The target is an Imm32 family immunity protein from Actinomycetes: MTGGGVVLKLLREDSTGEMELSGTRSELLILVRDLRIGQGEIDMAKISDPSPYGRSLSRIEIRKASGNLRISSSGDGESLEVEGGLESLALLADNIDGFALEADQDDHLHVDYFPEHDYLADGSESLVVCIEGDAPELS

The starting binder is a nanobody (VHH) of 116 residues: QLQLVESGGGLVQAGGSLRLSCTASGSIYDAGWFRQGPGKEREFVAYISSNGSKTYYADSVKGRFTISRDNAKNTLYLQMNSLKSEDTAVYYCAAGRKGYSAAFVWGKGTRVTVSS

Computed backbone of the complex, before any changes:
Amino acid sequence: MTGGGVVLKLLREDSTGEMELSGTRSELLILVRDLRIGQGEIDMAKISDPSPYGRSLSRIEIRKASGNLRISSSGDGESLEVEGGLESLALLADNIDGFALEADQDDHLHVDYFPEHDYLADGSESLVVCIEGDAPELS
Amino acid sequence: QLQLVESGGGLVQAGGSLRLSCTASGSIYDAGWFRQGPGKEREFVAYISSNGSKTYYADSVKGRFTISRDNAKNTLYLQMNSLKSEDTAVYYCAAGRKGYSAAFVWGKGTRVTVSS
């Protein structure tokens, strides 16, 4: 079910595993809340023309686990899965929260694994976070 | 918004050296360099902590590349030695502002082409 204007979108390039998550500030803050809780399922808009990405995903699933976060797509290819310990989930939430507060539509927050990453587990896929719609002007 | 401008890219012969710079519009917390080769996925190159005490490198560049920073100038550097054709890529400066934990904004990139 595609809602008008107030739903997160997630686009994925399967050949690289790169994903772009976009939404309004209030939509991103819902994700932030669920990340901090360590549990959540968020339905997303299914995009018929995902260019330049290969496809769109339909939901985010957040699960409490242990250790650093694993960011991946589900086996059926329909969900973004984010699972890890509460401390690691909170670090991701803090980054998205700060980004949603201050960014505009031209800004991108990149969440990519690298060795000794503070909160991402090896094998995590790349995530870019973007703002859509009502971005504020910073002064 | 933290803005990052890379410079120092260009055409260089294999075996040569190149130094990239990245100037930020404000203070940089932790930072790094990423790259994307033609038709390839983007990849991590190097990381440096806010005070410079920790550095990490991708295995493909270890021993050849050195990341450094000058916090007084809000500037990052990547010294690239013993360049190989597989180092050909657009190189992106990546930096976090205070309050981000290992999450970055990126510059627009600078192109490095290594010819045989």

Residues are numbered sequentially along each chain, not by an antibody scheme. The site on the target includes a helix carrying N95, G98, F99 and E102, a strand carrying L109 and H110, and a loop running from D112 through F114 to Y119. Many of its side chains are acidic. The nanobody meets it with its third hypervariable loop, CDR3, which includes R97 to F104, and with residues on the side of its body, among them R42, F44, Y47 and Y56.

All structures and binding effects here are computed estimates, which only experiments could confirm. Each round makes one swap in the incumbent, the best design so far, and is judged against it.

Round 1 swaps Y to I at binder position 47, and predicted binding is reduced. The tyrosine rests against target F114, while the isoleucine variant cannot be placed on the target with confidence. A shorter, branched side chain is probably a poor substitute for a ring beside another ring. Y47 stays.

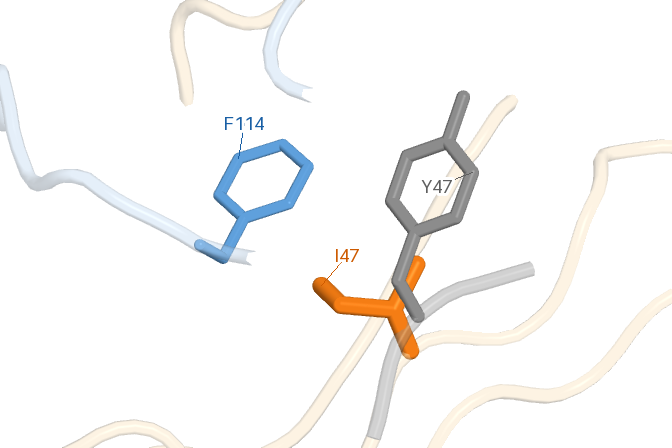
Y to I at binder position 47 beside target F114, with the old side chain in gray, the new one in orange and the target in blue. Dashes in these pictures mark polar contacts in a single prediction; the text goes by what most predictions agree on, which may be fewer bonds.

In round 2, Y to W at position 100 is favored by the calculation. The tyrosine lies against target G98 and L109. Tryptophan keeps L109 and meets F99 in place of G98, while binder A103 loses its own contact with L109. The larger ring system plausibly covers more of the nonpolar surface between the target's helix and strand. The W100 design becomes the incumbent.

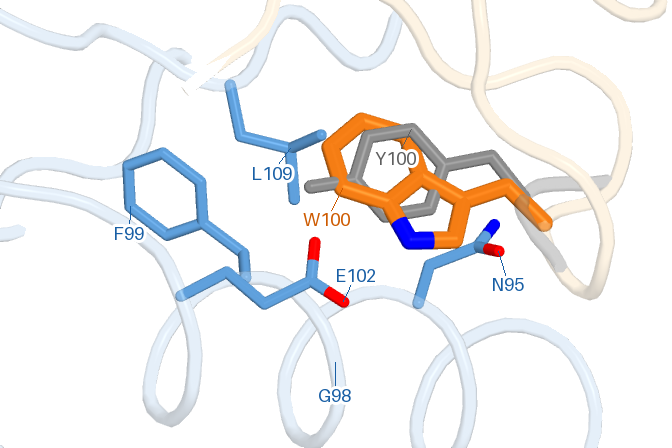
Y to W at binder position 100, with target N95, G98, F99, E102 and L109.

Round 3 tries F to W at position 104, which is expected to hurt a great deal. In the incumbent, F104 does two jobs: its backbone hydrogen-bonds to the backbone of target H110, and its ring sits against target F114. The variant has no reliable modelled arrangement. The double ring may be too bulky to fit while the backbones remain paired, and the swap is dropped.

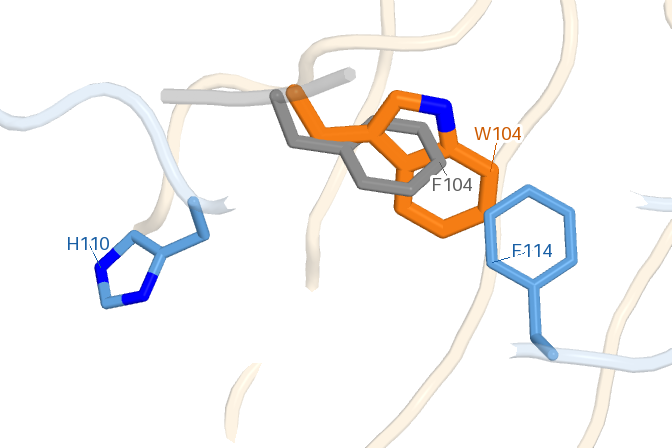
F to W at binder position 104, with target H110 and F114.

With Y to F at position 56, in round 4, predicted binding is essentially unchanged. Both rings lie against target E116. Since the two residues differ only by a hydroxyl, that group appears to contribute little here. The incumbent keeps Y56.

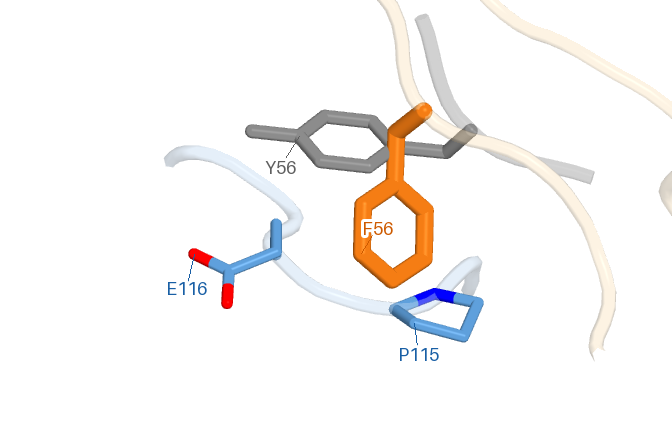
Y to F at binder position 56, near target P115 and E116.

Round 5, F to Y at position 104, is strongly disfavored by the calculation. The contacts with target H110 and F114 can no longer be assigned, because the complex becomes uncertain. A hydroxyl needs both room and a hydrogen-bonding partner, and it may lack either here. Notice that the same chemical difference hardly matters at position 56. F104 is retained.

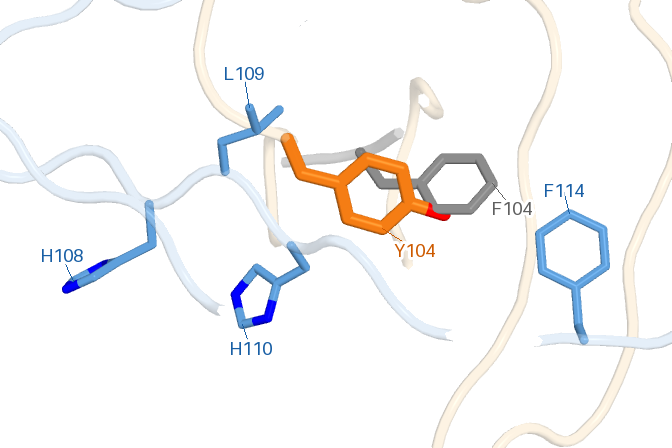
F to Y at binder position 104, laid onto the incumbent's pose, with target H108, L109, H110 and F114.

Round 6 swaps W to M at position 100, and the result is inferior by the score. Where tryptophan presses against target F99 and L109, methionine only grazes N95 and L109. Elsewhere, binder A103 regains target L109, and binder R42 loses a hydrogen bond to target H110. A thin, flexible chain seems unable to replace the broad face of the ring, so W100 stays.

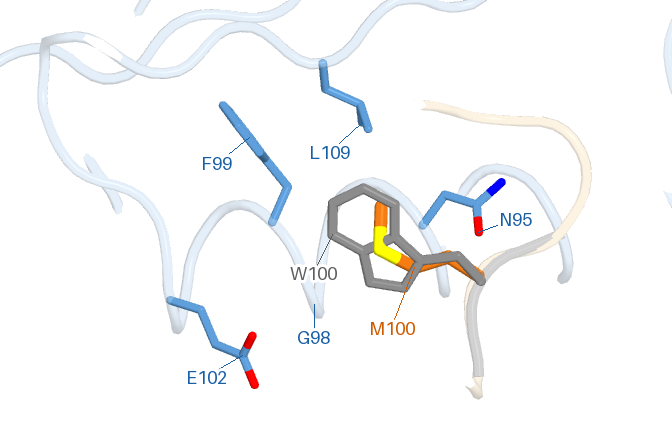
W to M at binder position 100, with target N95, G98, F99, E102 and L109.

In round 7, W to L at position 100 sharply reduces predicted binding. The ring that meets target F99 and L109 is gone, and no dependable model shows what leucine does instead. Together with methionine, this suggests that being hydrophobic is not enough, and that reach and a flat shape matter. The incumbent stands.

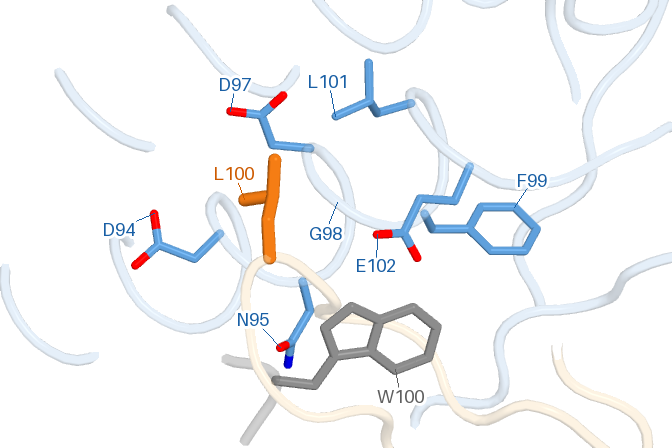
W to L at binder position 100, overlaid on the incumbent's pose, with target residues including N95, G98, F99 and E102.

Round 8 puts F to L at position 104, which is far inferior by the score. Leucine is nonpolar but offers no ring to target F114, and the variant's placement is unresolved. Its backbone could in principle still bond to target H110, so the phenyl ring may be what holds this segment in place. The swap is not kept.

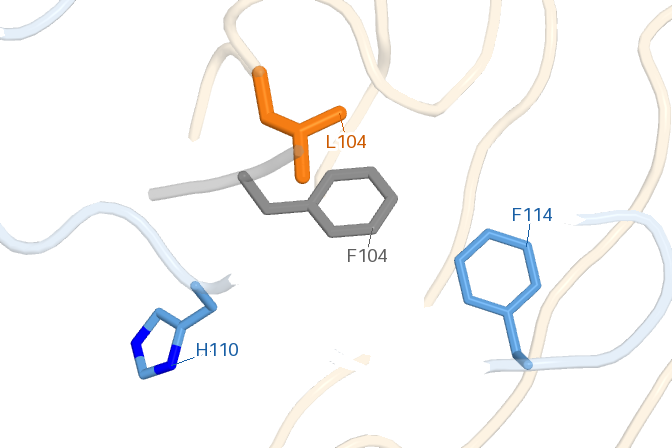
F to L at binder position 104, beside target H110 and F114.

R to E at position 97, in round 9, is expected to hurt severely. The arginine lies along target E102 and forms a salt bridge with it. Glutamate would set a negative charge opposite another, on an already acidic surface. Repulsion is the natural inference, although the variant gives no trustworthy structure in which to check it. R97 remains.

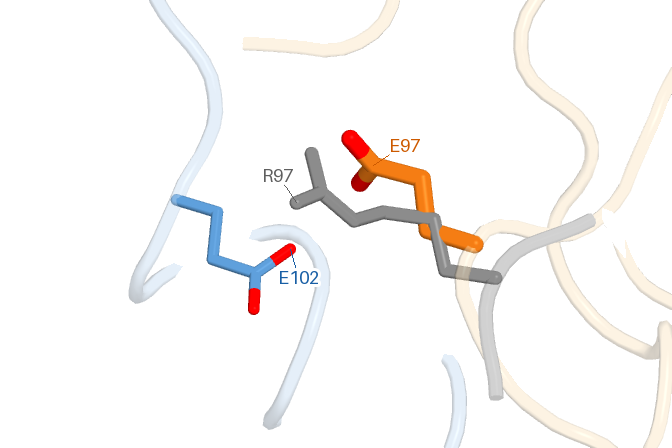
R to E at binder position 97, laid onto the incumbent's pose, with target E102.

Round 10 swaps F to P at position 104, and predicted binding is greatly reduced. Proline removes the ring that meets target F114. It also lacks an amide hydrogen and restricts the backbone, which could disturb the pairing with target H110. With no settled model of the variant, these effects cannot be separated. The incumbent is unchanged.

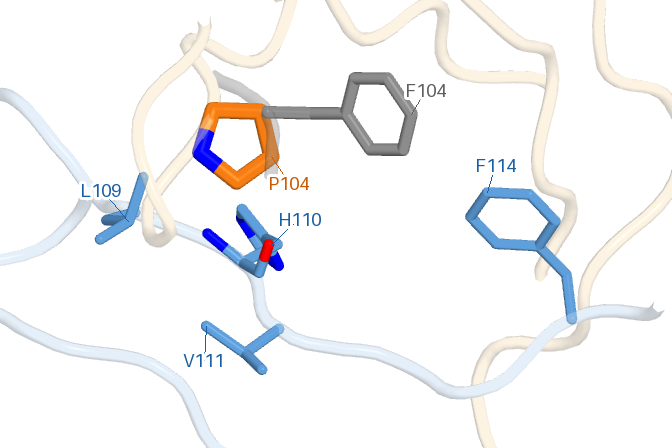
F to P at binder position 104, overlaid on the incumbent's pose, with target L109, H110, V111 and F114.

In round 11, F to S at position 104 is heavily disfavored by the calculation. Small, polar serine has little surface to offer target F114, and its actual contacts are uncertain. Larger, smaller, aliphatic and polar replacements have now all fared badly, which points to a close fit around phenylalanine. F104 is kept.

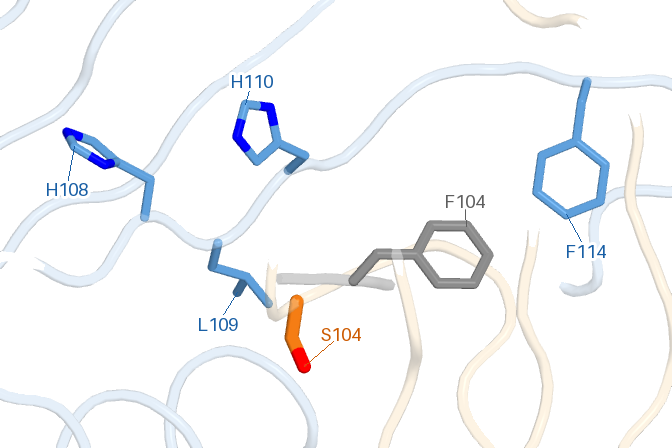
F to S at binder position 104, laid onto the incumbent's pose, with target H108, L109, H110 and F114.

Round 12 tries S to D at position 101, and the variant is much inferior by the score. The serine makes a backbone hydrogen bond with target N95 and another hydrogen bond to target D118. The aspartate variant cannot be positioned reliably, but a carboxylate next to D118 would probably turn an attraction into a repulsion. The swap is discarded.

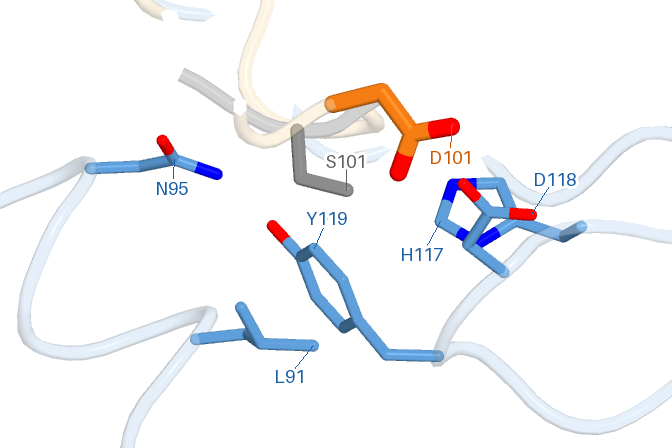
S to D at binder position 101, with target L91, N95, H117, D118 and Y119.

With A to N at position 103, in round 13, predicted binding is reduced by a wide margin. The alanine sits against target N95, and how the variant would sit is unclear. Asparagine is larger and polar, so it may crowd a space suited to a methyl group. A103 stays.

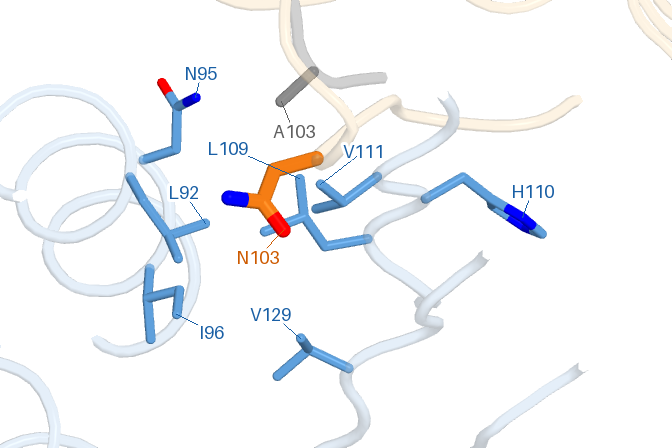
A to N at binder position 103, overlaid on the incumbent's pose, with target residues including N95, I96, L109 and V111.

Round 14, A to G at position 103, is also expected to hurt badly. Glycine removes the methyl group beside target N95 and loosens the backbone, and again no firm model of the complex emerges. Either effect could be responsible. Alanine is retained, apparently a good size between the two alternatives.

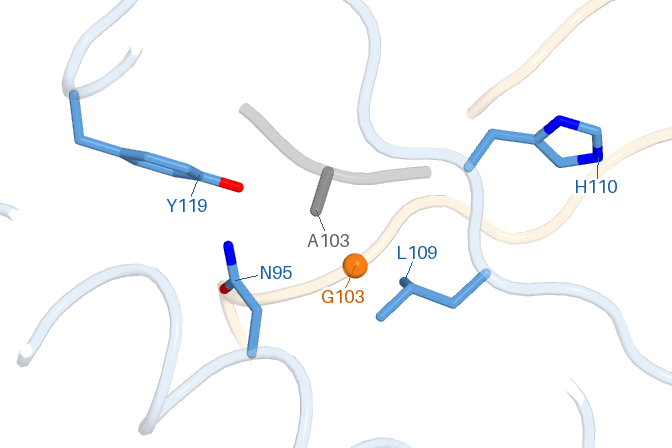
A to G at binder position 103, with target N95, L109, H110 and Y119.

In round 15, Y to M at position 47 is disfavored by the calculation. Methionine touches target F114 just as tyrosine does, so the contacts alone do not explain the loss. Taken with isoleucine, the result suggests that an aromatic ring is the better partner for F114. The incumbent keeps Y47.

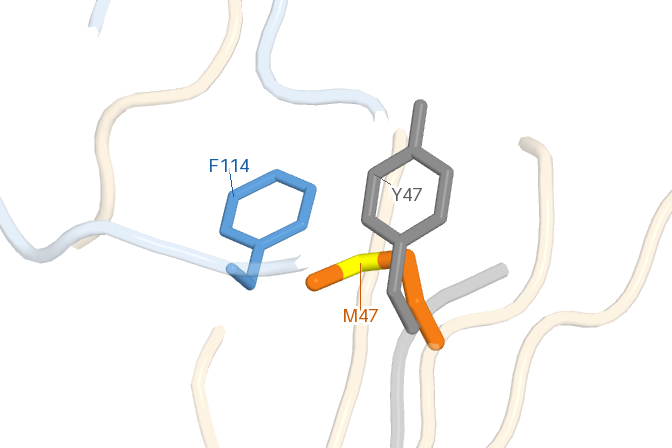
Y to M at binder position 47, beside target F114.

Round 16 swaps G to E at position 99, and predicted binding is strongly reduced. The glycine only brushes target N95 and the variant's arrangement is uncertain, so contacts say little. Glycine may allow a loop shape that other residues resist, or the added charge may be unwelcome near this acidic site. Binder G99 stays.

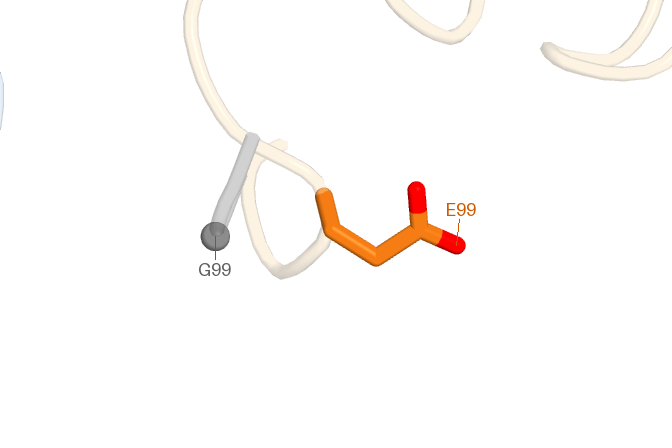
G to E at binder position 99, laid onto the incumbent's pose, with no target residue close enough to draw.

Round 17 tries S to T at position 101, which is expected to help. Threonine keeps the backbone hydrogen bond with target N95. It gives up serine's hydrogen bond to target D118 and instead nestles against D118 and L91, while binder R42 loses its hydrogen bond to target H110. The extra methyl group plausibly fills enough space to outweigh these losses. T101 joins W100 in the new incumbent.

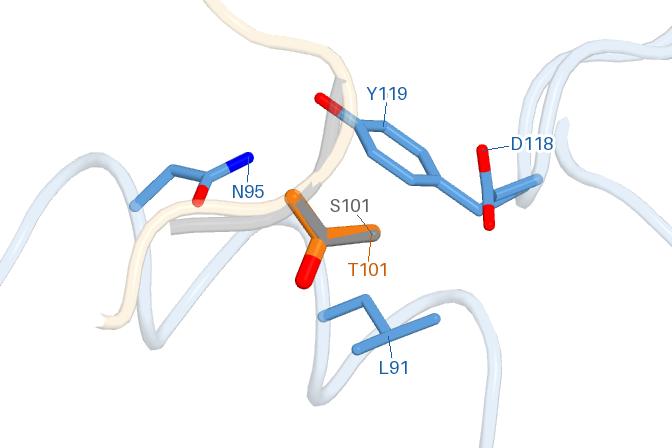
S to T at binder position 101, with target L91, N95, D118 and Y119.

In round 18, V to Y at position 105 greatly improves predicted binding. Valine makes only glancing contact with target H108. Tyrosine reaches target F99, E102 and D107 and forms a hydrogen bond with E102. Its neighbors adjust as well: binder R97 gains packing against target E102, and binder W100 against target G98, while binder T101 loses target L91 and binder A102 loses target D118. The likely reason for the gain is that a nearly idle position now supplies both a ring for packing and a polar group for an acidic partner. Y105 is carried forward.

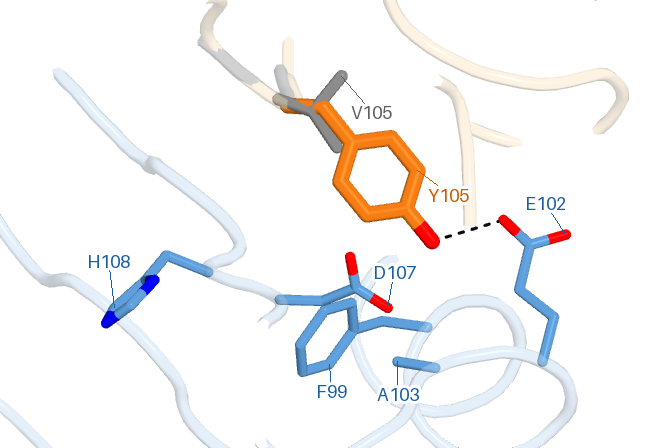
V to Y at binder position 105, with target F99, E102, A103, D107 and H108.

The best design of the series combines Y to W at position 100, S to T at position 101 and V to Y at position 105. It is far superior to the start by the score, and its interface is predicted with confidence.

Its sequence is: QLQLVESGGGLVQAGGSLRLSCTASGSIYDAGWFRQGPGKEREFVAYISSNGSKTYYADSVKGRFTISRDNAKNTLYLQMNSLKSEDTAVYYCAAGRKGWTAAFYWGKGTRVTVSS

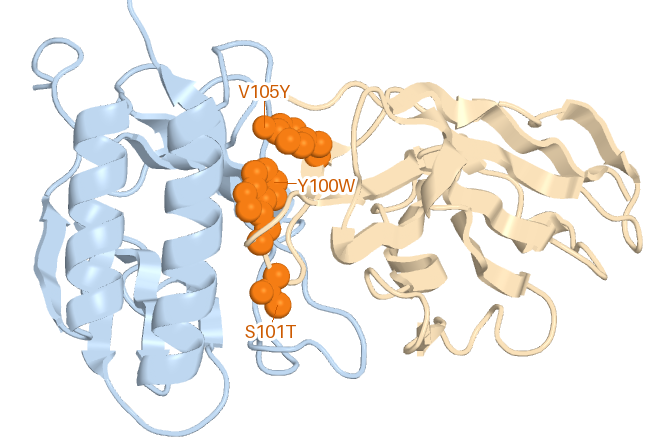
The whole final complex, with the target in pale blue, the binder in pale orange and the side chains that differ from the start as orange spheres.

Against this target, the predictions favor an interface carried by binder positions 97 to 105, with a particular aromatic residue at each of three places. Position 104 calls for phenylalanine, with its ring on target F114 and its backbone paired with target H110. Position 100 does best with tryptophan, spread across target G98, F99 and L109. Position 105 prefers tyrosine to valine, reaching the target helix and bonding to E102.

Between these rings, the calculation favors small, uncharged binder residues: glycine at 99, threonine at 101 and alanine at 103. In the final model, T101 hydrogen-bonds with target N95 and lies against D118 and Y119, while binder A103 meets target N95 and L109. Around this core, arginine at 97 supplies a positive charge for target E102, and tyrosine at 47 gives target F114 another aromatic partner. Position 56 accepts either tyrosine or phenylalanine.

The predictions argue against acidic side chains at binder positions 97, 99 and 101, against trading the rings at 47 and 100 for nonaromatic chains, and against enlarging or shrinking the alanine at 103. They also argue against replacing F104, even with another aromatic residue.